Fitting a nanobody to a GNAT family acetyltransferase

How does a binder grip a surface where acidic, basic and greasy side chains lie side by side? Burying a nonpolar group can pay well, but burying a charge without a partner is costly. That was the problem posed by this site on a GNAT family N-acetyltransferase from Oceanospirillales. All the structures and changes in binding here were computed, and none was measured.

The target sequence was: MTLAQRPPFHEFLHLSDGVLALRHKCYLQGKAAMDRVPAYLFSIVHIASDQLIGEIDLRLEPTEYLQQYGGQMGYHIDTAYRGHRFAVRACLLLQEVAHTHGMTELWITCNPDNLASRRTCELIGATYVNKVKVPFASELYWRGDRFKCRYLWDLTQQHYMPA

The starting nanobody was: QVQLQESGGGLVQAGGSLRLSCTASGRTFINIDIGWFRQAPGKEREFVATVNVYTGRTDYADSVKGRFTISRDNAKNTVYLQMNSLKPEDTAVYYCAANRWGYGDDEEVYDYWGQGTQVTVSS

Residues are numbered sequentially along each chain, not by an antibody scheme. Every mutation was made in the binder, on the best design so far, which I will call the reference.

The first trial combined D59N in CDR2 with G102S in CDR3. The starting design had no reliable placement on the target, so neither old residue had known partners. The predicted effect on binding was a reduction. The variant could not be placed either, leaving no contacts to explain why.

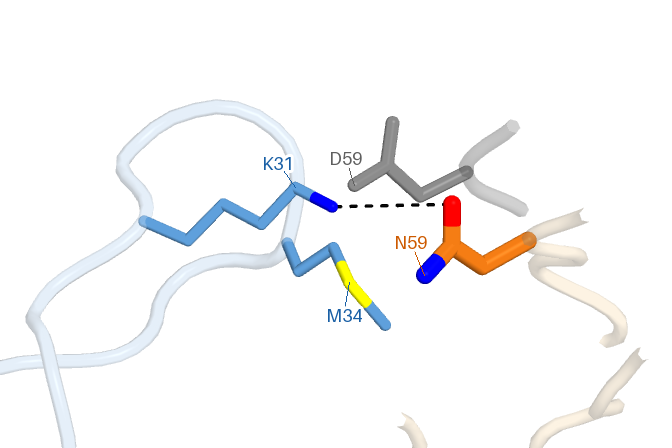
D59N near target K31 and M34, with the old side chain gray, the new one orange and target residues blue. These views use one predicted model apiece and draw its polar contacts as dashes; the text goes by what most predictions agree on, which may be fewer bonds.

Next came F29A, removing a CDR1 ring whose contacts were likewise unknown. The substitution enhanced predicted affinity and became the reference. The binder now settled on the target, although A29 made no consistent contact. The benefit was probably indirect, perhaps through loop shape.

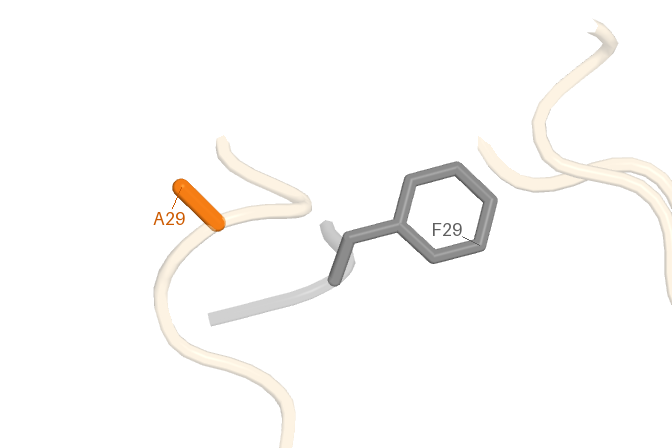
F29A, with the earlier binder overlaid on the variant's pose and no target residue close enough to draw.

D111P replaced a CDR3 aspartate that formed a salt bridge with target K25. The binder bearing it underperformed the reference in the prediction, and its placement became uncertain. Proline removes the charge and restricts the backbone, and either could have mattered.

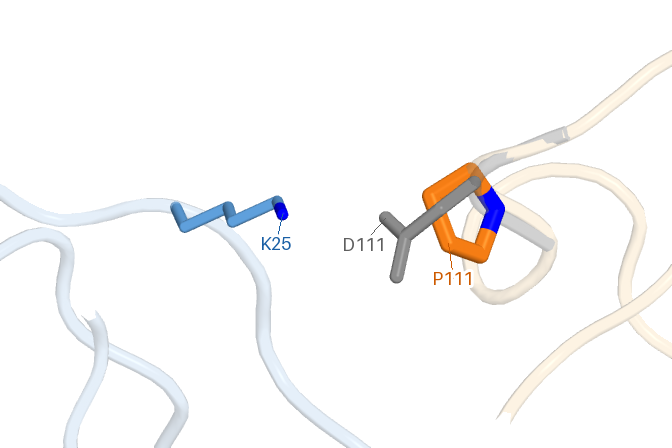
D111P and target K25, with the variant overlaid on the earlier pose.

Y54R and T55D were made together in CDR2, where Y54 rested against W142 and R143 of a target helix and T55 against E139. With both made, binding was expected to be poorer. No dependable pose remained. Arginine near R143 or aspartate near E139 might be repelled, but this trial could not separate them.

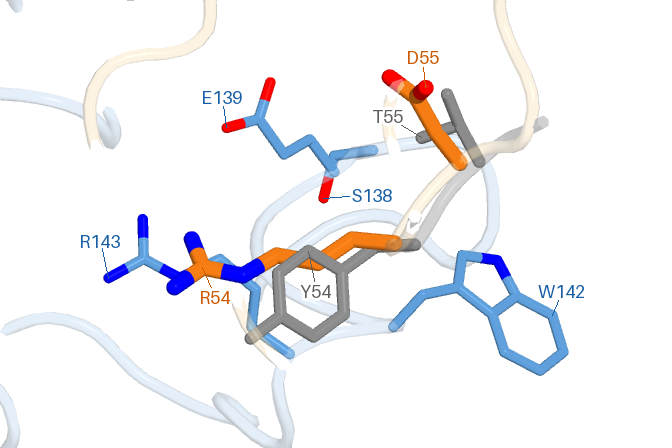
Y54R and T55D near target E139, W142 and R143, overlaid on the earlier pose.

N31I changed a CDR1 asparagine with no lasting target contact. The computed effect was an improvement, and it was carried forward. I31 stayed out of the interface too, but binder I32 now met target R143, and W101 gained a backbone hydrogen bond to target R36. Binder R100 also approached the like-charged target K25. I would infer a helpful shift of the loops.

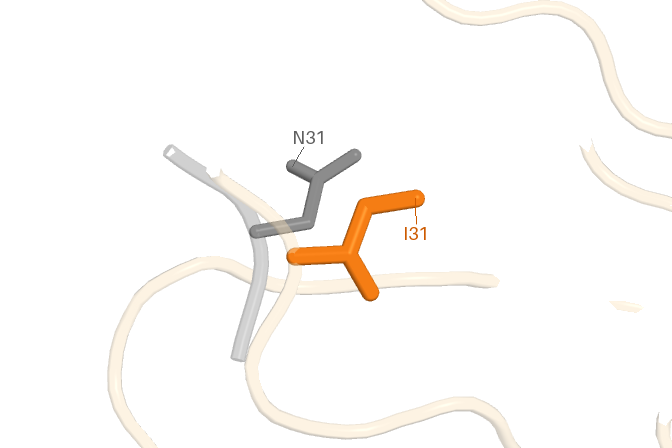
N31I, with no target residue near enough to show.

T58Y enlarged a CDR2 residue that grazed target A33 and M34. The substitution reduced predicted affinity. The tyrosine only brushed M34. Although binder D105 gained a salt bridge to target R36, W101 lost its hydrogen bond there and R57 fitted less closely against target D35. The ring may have disturbed its neighbors while burying little itself.

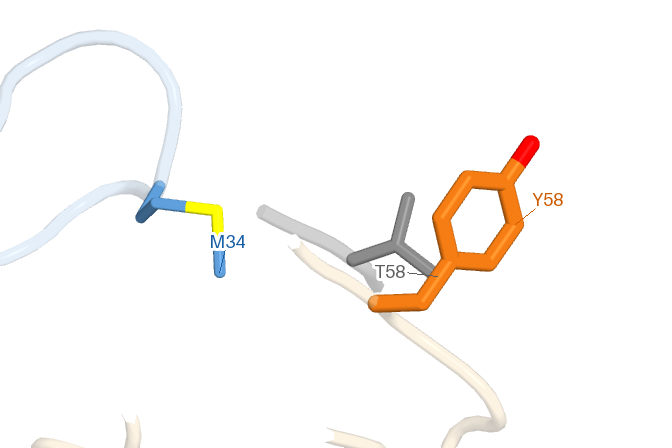
T58Y beside target M34.

G102R and D105M came together in CDR3. The G102 backbone hydrogen-bonded to target R36, while D105 lay against target K31 and formed a salt bridge with it. This binder was predicted to fall far short of the reference, and it had no trustworthy pose. Crowding a positive charge beside R36 and removing the partner of K31 were both plausible causes.

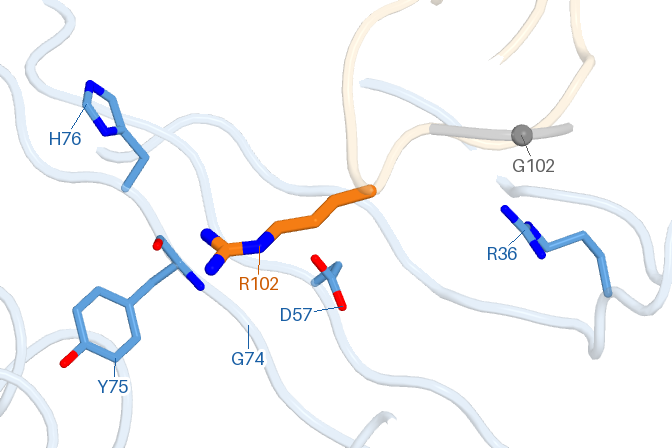
G102R near target R36, D57 and H76, overlaid on the earlier pose.

R57N was paired with Y103V. In CDR2, R57 lay along target M34 and D35, salt-bridging D35 and hydrogen-bonding to the A33 backbone. In CDR3, Y103 nestled among target L28, Q29, R36 and V37, with a hydrogen bond to the V37 backbone. With these mutations, binding was expected to be much poorer. The pose became unreliable, perhaps because neither shorter side chain could reach the old partners.

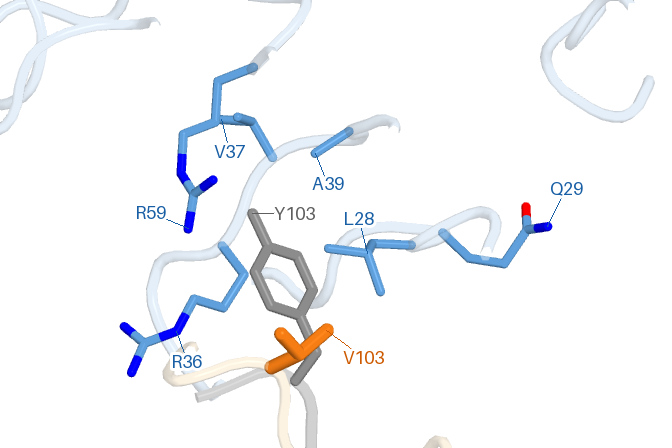
Y103V among target L28, Q29, R36 and V37.

Then W101V was combined with Y103F. Besides its backbone bond to target R36, W101 leaned on target L41 and E55, and Y103 sat as before. The predicted effect was a large reduction, with no secure placement. Valine covers less surface than tryptophan and phenylalanine lacks tyrosine's hydroxyl, so either loss could have been responsible.

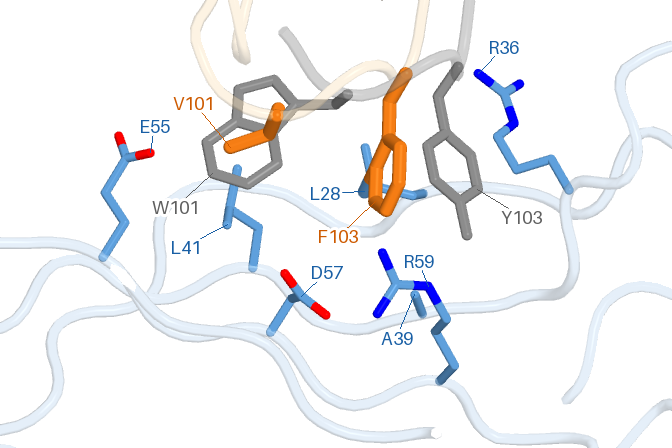
Y103F and W101V with target L28, R36, L41 and E55.

A29F restored the original ring where alanine had no stable target contact. The substitution lowered predicted affinity. F29 found no partner, while binder W101 lost its bond to target R36 and Y103 loosened against target V37. Again, this position seemed to act from a distance.

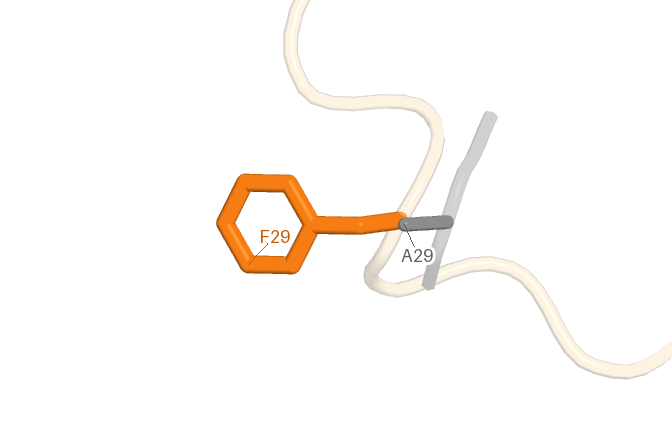
A29F, with no target residue within drawing range.

T50D put a charge in CDR2 where threonine skimmed target M34. The modelled binder underperformed the reference. D50 still only skimmed M34, while binder R57 loosened against target D35 and W101 lost its bond to target R36. The charge may have unsettled nearby loops in this arrangement.

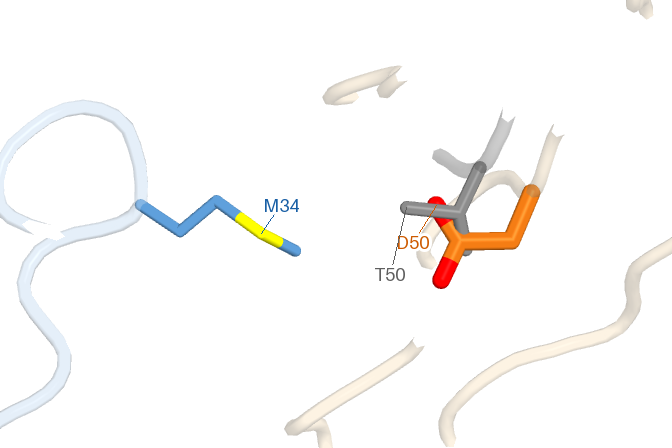
T50D next to target M34.

W101K and D106Y were tried together in CDR3. W101 still contacted target R36, L41 and E55, whereas D106 only grazed target C26 and Y27. With both made, binding was expected to be better, and the pair entered the reference. K101 kept the L41 contact and formed a salt bridge with E55, as binder R100 gave up its own and moved away from target K25. Y106 spread over target C26, L28 and Q29, hydrogen-bonding to the Q29 backbone.

Elsewhere, binder E108 reached target C26, Y54 gained contact with target E139 as T55 slackened, and D111 came near the like-charged E55. Lysine plausibly suited the acidic partner and tyrosine the nonpolar patch, but neither could take the credit alone.

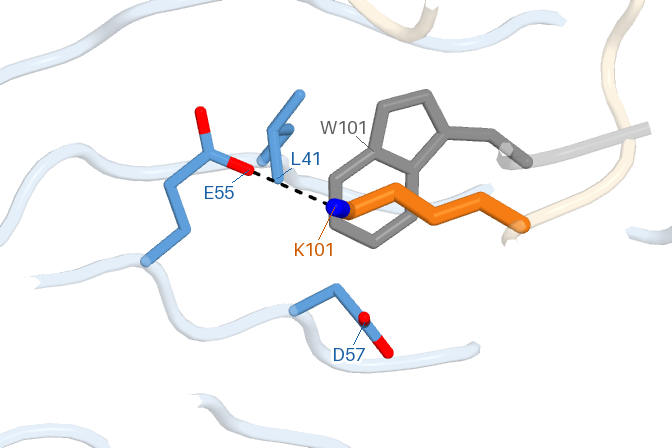
W101K with target L41, E55 and D57.

T50D was then tried on this reference, where T50 no longer had a persistent target contact. The predicted effect was neutral, and the mutation was not kept. D50 made no steady contact either, suggesting that its earlier cost depended on the surroundings.

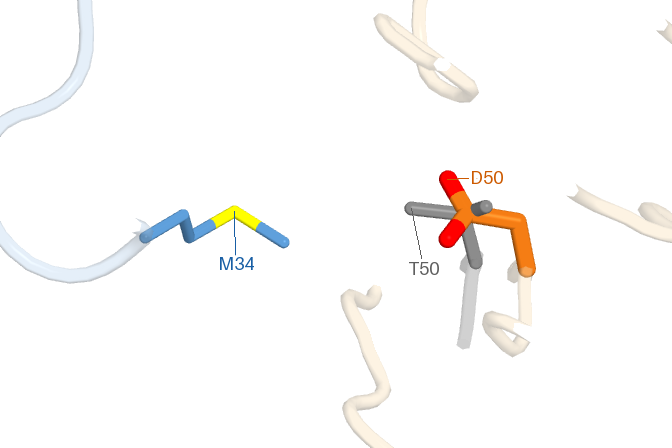
T50D and target M34.

Y103Q changed only the tyrosine lying against target L28, R36 and V37 and bonded to the V37 backbone. The substitution sharply reduced predicted affinity. Glutamine still touched L28 and R36 but lost V37, hydrogen bond included. The rigid ring probably both filled the space and aimed the hydroxyl, which would fit the earlier valine and phenylalanine variants.

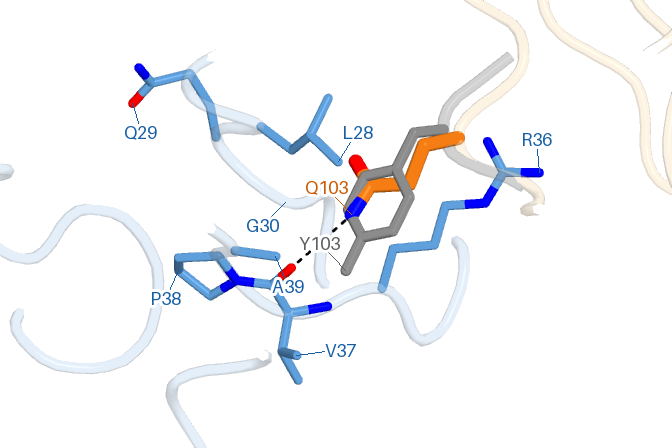
Y103Q among target L28, R36 and V37.

T58I came with Y106G. T58 just reached target M34, while Y106 covered target C26, L28 and Q29 and bonded to the Q29 backbone. The binder bearing both fared far worse than the reference in the prediction, and could not be placed reliably. Losing the ring seemed the likelier cause, though T58I may have contributed.

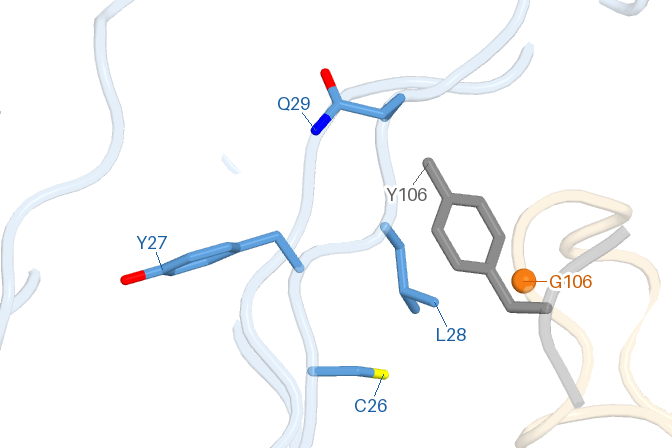
Y106G beside target C26, Y27, L28 and Q29.

T55I altered a CDR2 threonine now in only glancing contact with target E139. With this mutation, binding was expected to be better, and it joined the reference. I55 rested against E139, although binder R57 lost its salt bridge to target D35. Isoleucine probably covered the hydrocarbon part of the glutamate, where the earlier aspartate would have brought a like charge.

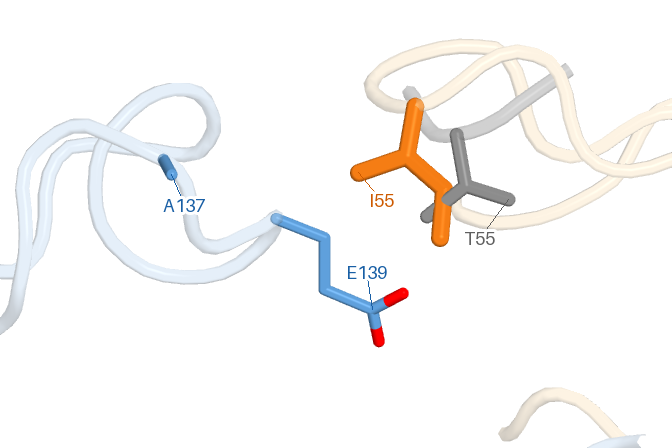
T55I near target A137 and E139.

Y54R was tried alone, replacing a ring that lay across target E139, W142 and R143. The computed effect was neutral, so tyrosine stayed. Arginine kept contact with E139 and W142 but not R143, its flat end perhaps standing in for the ring. This cast suspicion on T55D in the earlier pair, although the reference had since changed.

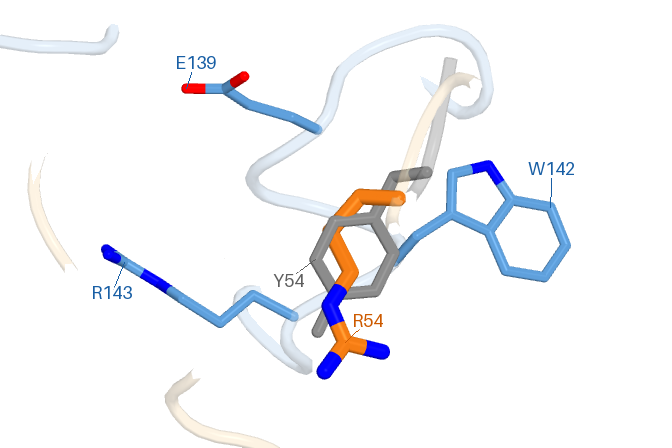
Y54R with target E139, W142 and R143.

The best design carried F29A, N31I, T55I, W101K and D106Y. It was predicted to bind far better than the start, with moderate confidence in its interface.

Its sequence was: QVQLQESGGGLVQAGGSLRLSCTASGRTAIIIDIGWFRQAPGKEREFVATVNVYIGRTDYADSVKGRFTISRDNAKNTVYLQMNSLKPEDTAVYYCAANRKGYGDYEEVYDYWGQGTQVTVSS

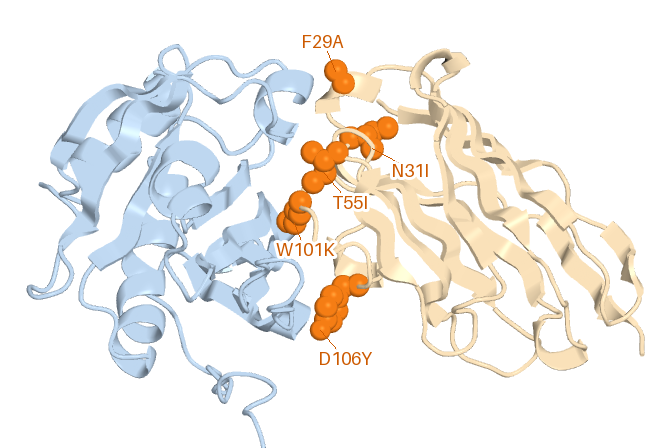
The final complex, with the target pale blue, the binder pale orange and side chains that differ from the start as orange spheres.

So what does this target want? The predictions favored a CDR3 with tyrosine at 103, fitted against target L28, R36 and A39 and bonded to the V37 backbone. They favored tyrosine at 106, over target C26, L28 and Q29, together with lysine at 101, facing target E55. Binder aspartates complemented the target's basic loop, D105 pairing with K31 and R36 and D59 with K31, though neither was tested alone.

At the target helix, the predictions favored nonpolar isoleucine at binder position 55 against E139, and accepted tyrosine or arginine at 54 beside W142. Away from the interface, they preferred alanine at binder position 29 and isoleucine at 31. They argued against giving up either of those CDR3 tyrosines, most clearly Y103, and against phenylalanine at 29, tyrosine at 58 and proline at 111. More tentatively, they disfavored placing a charge beside its like, whether acid at 55 or arginine at 102.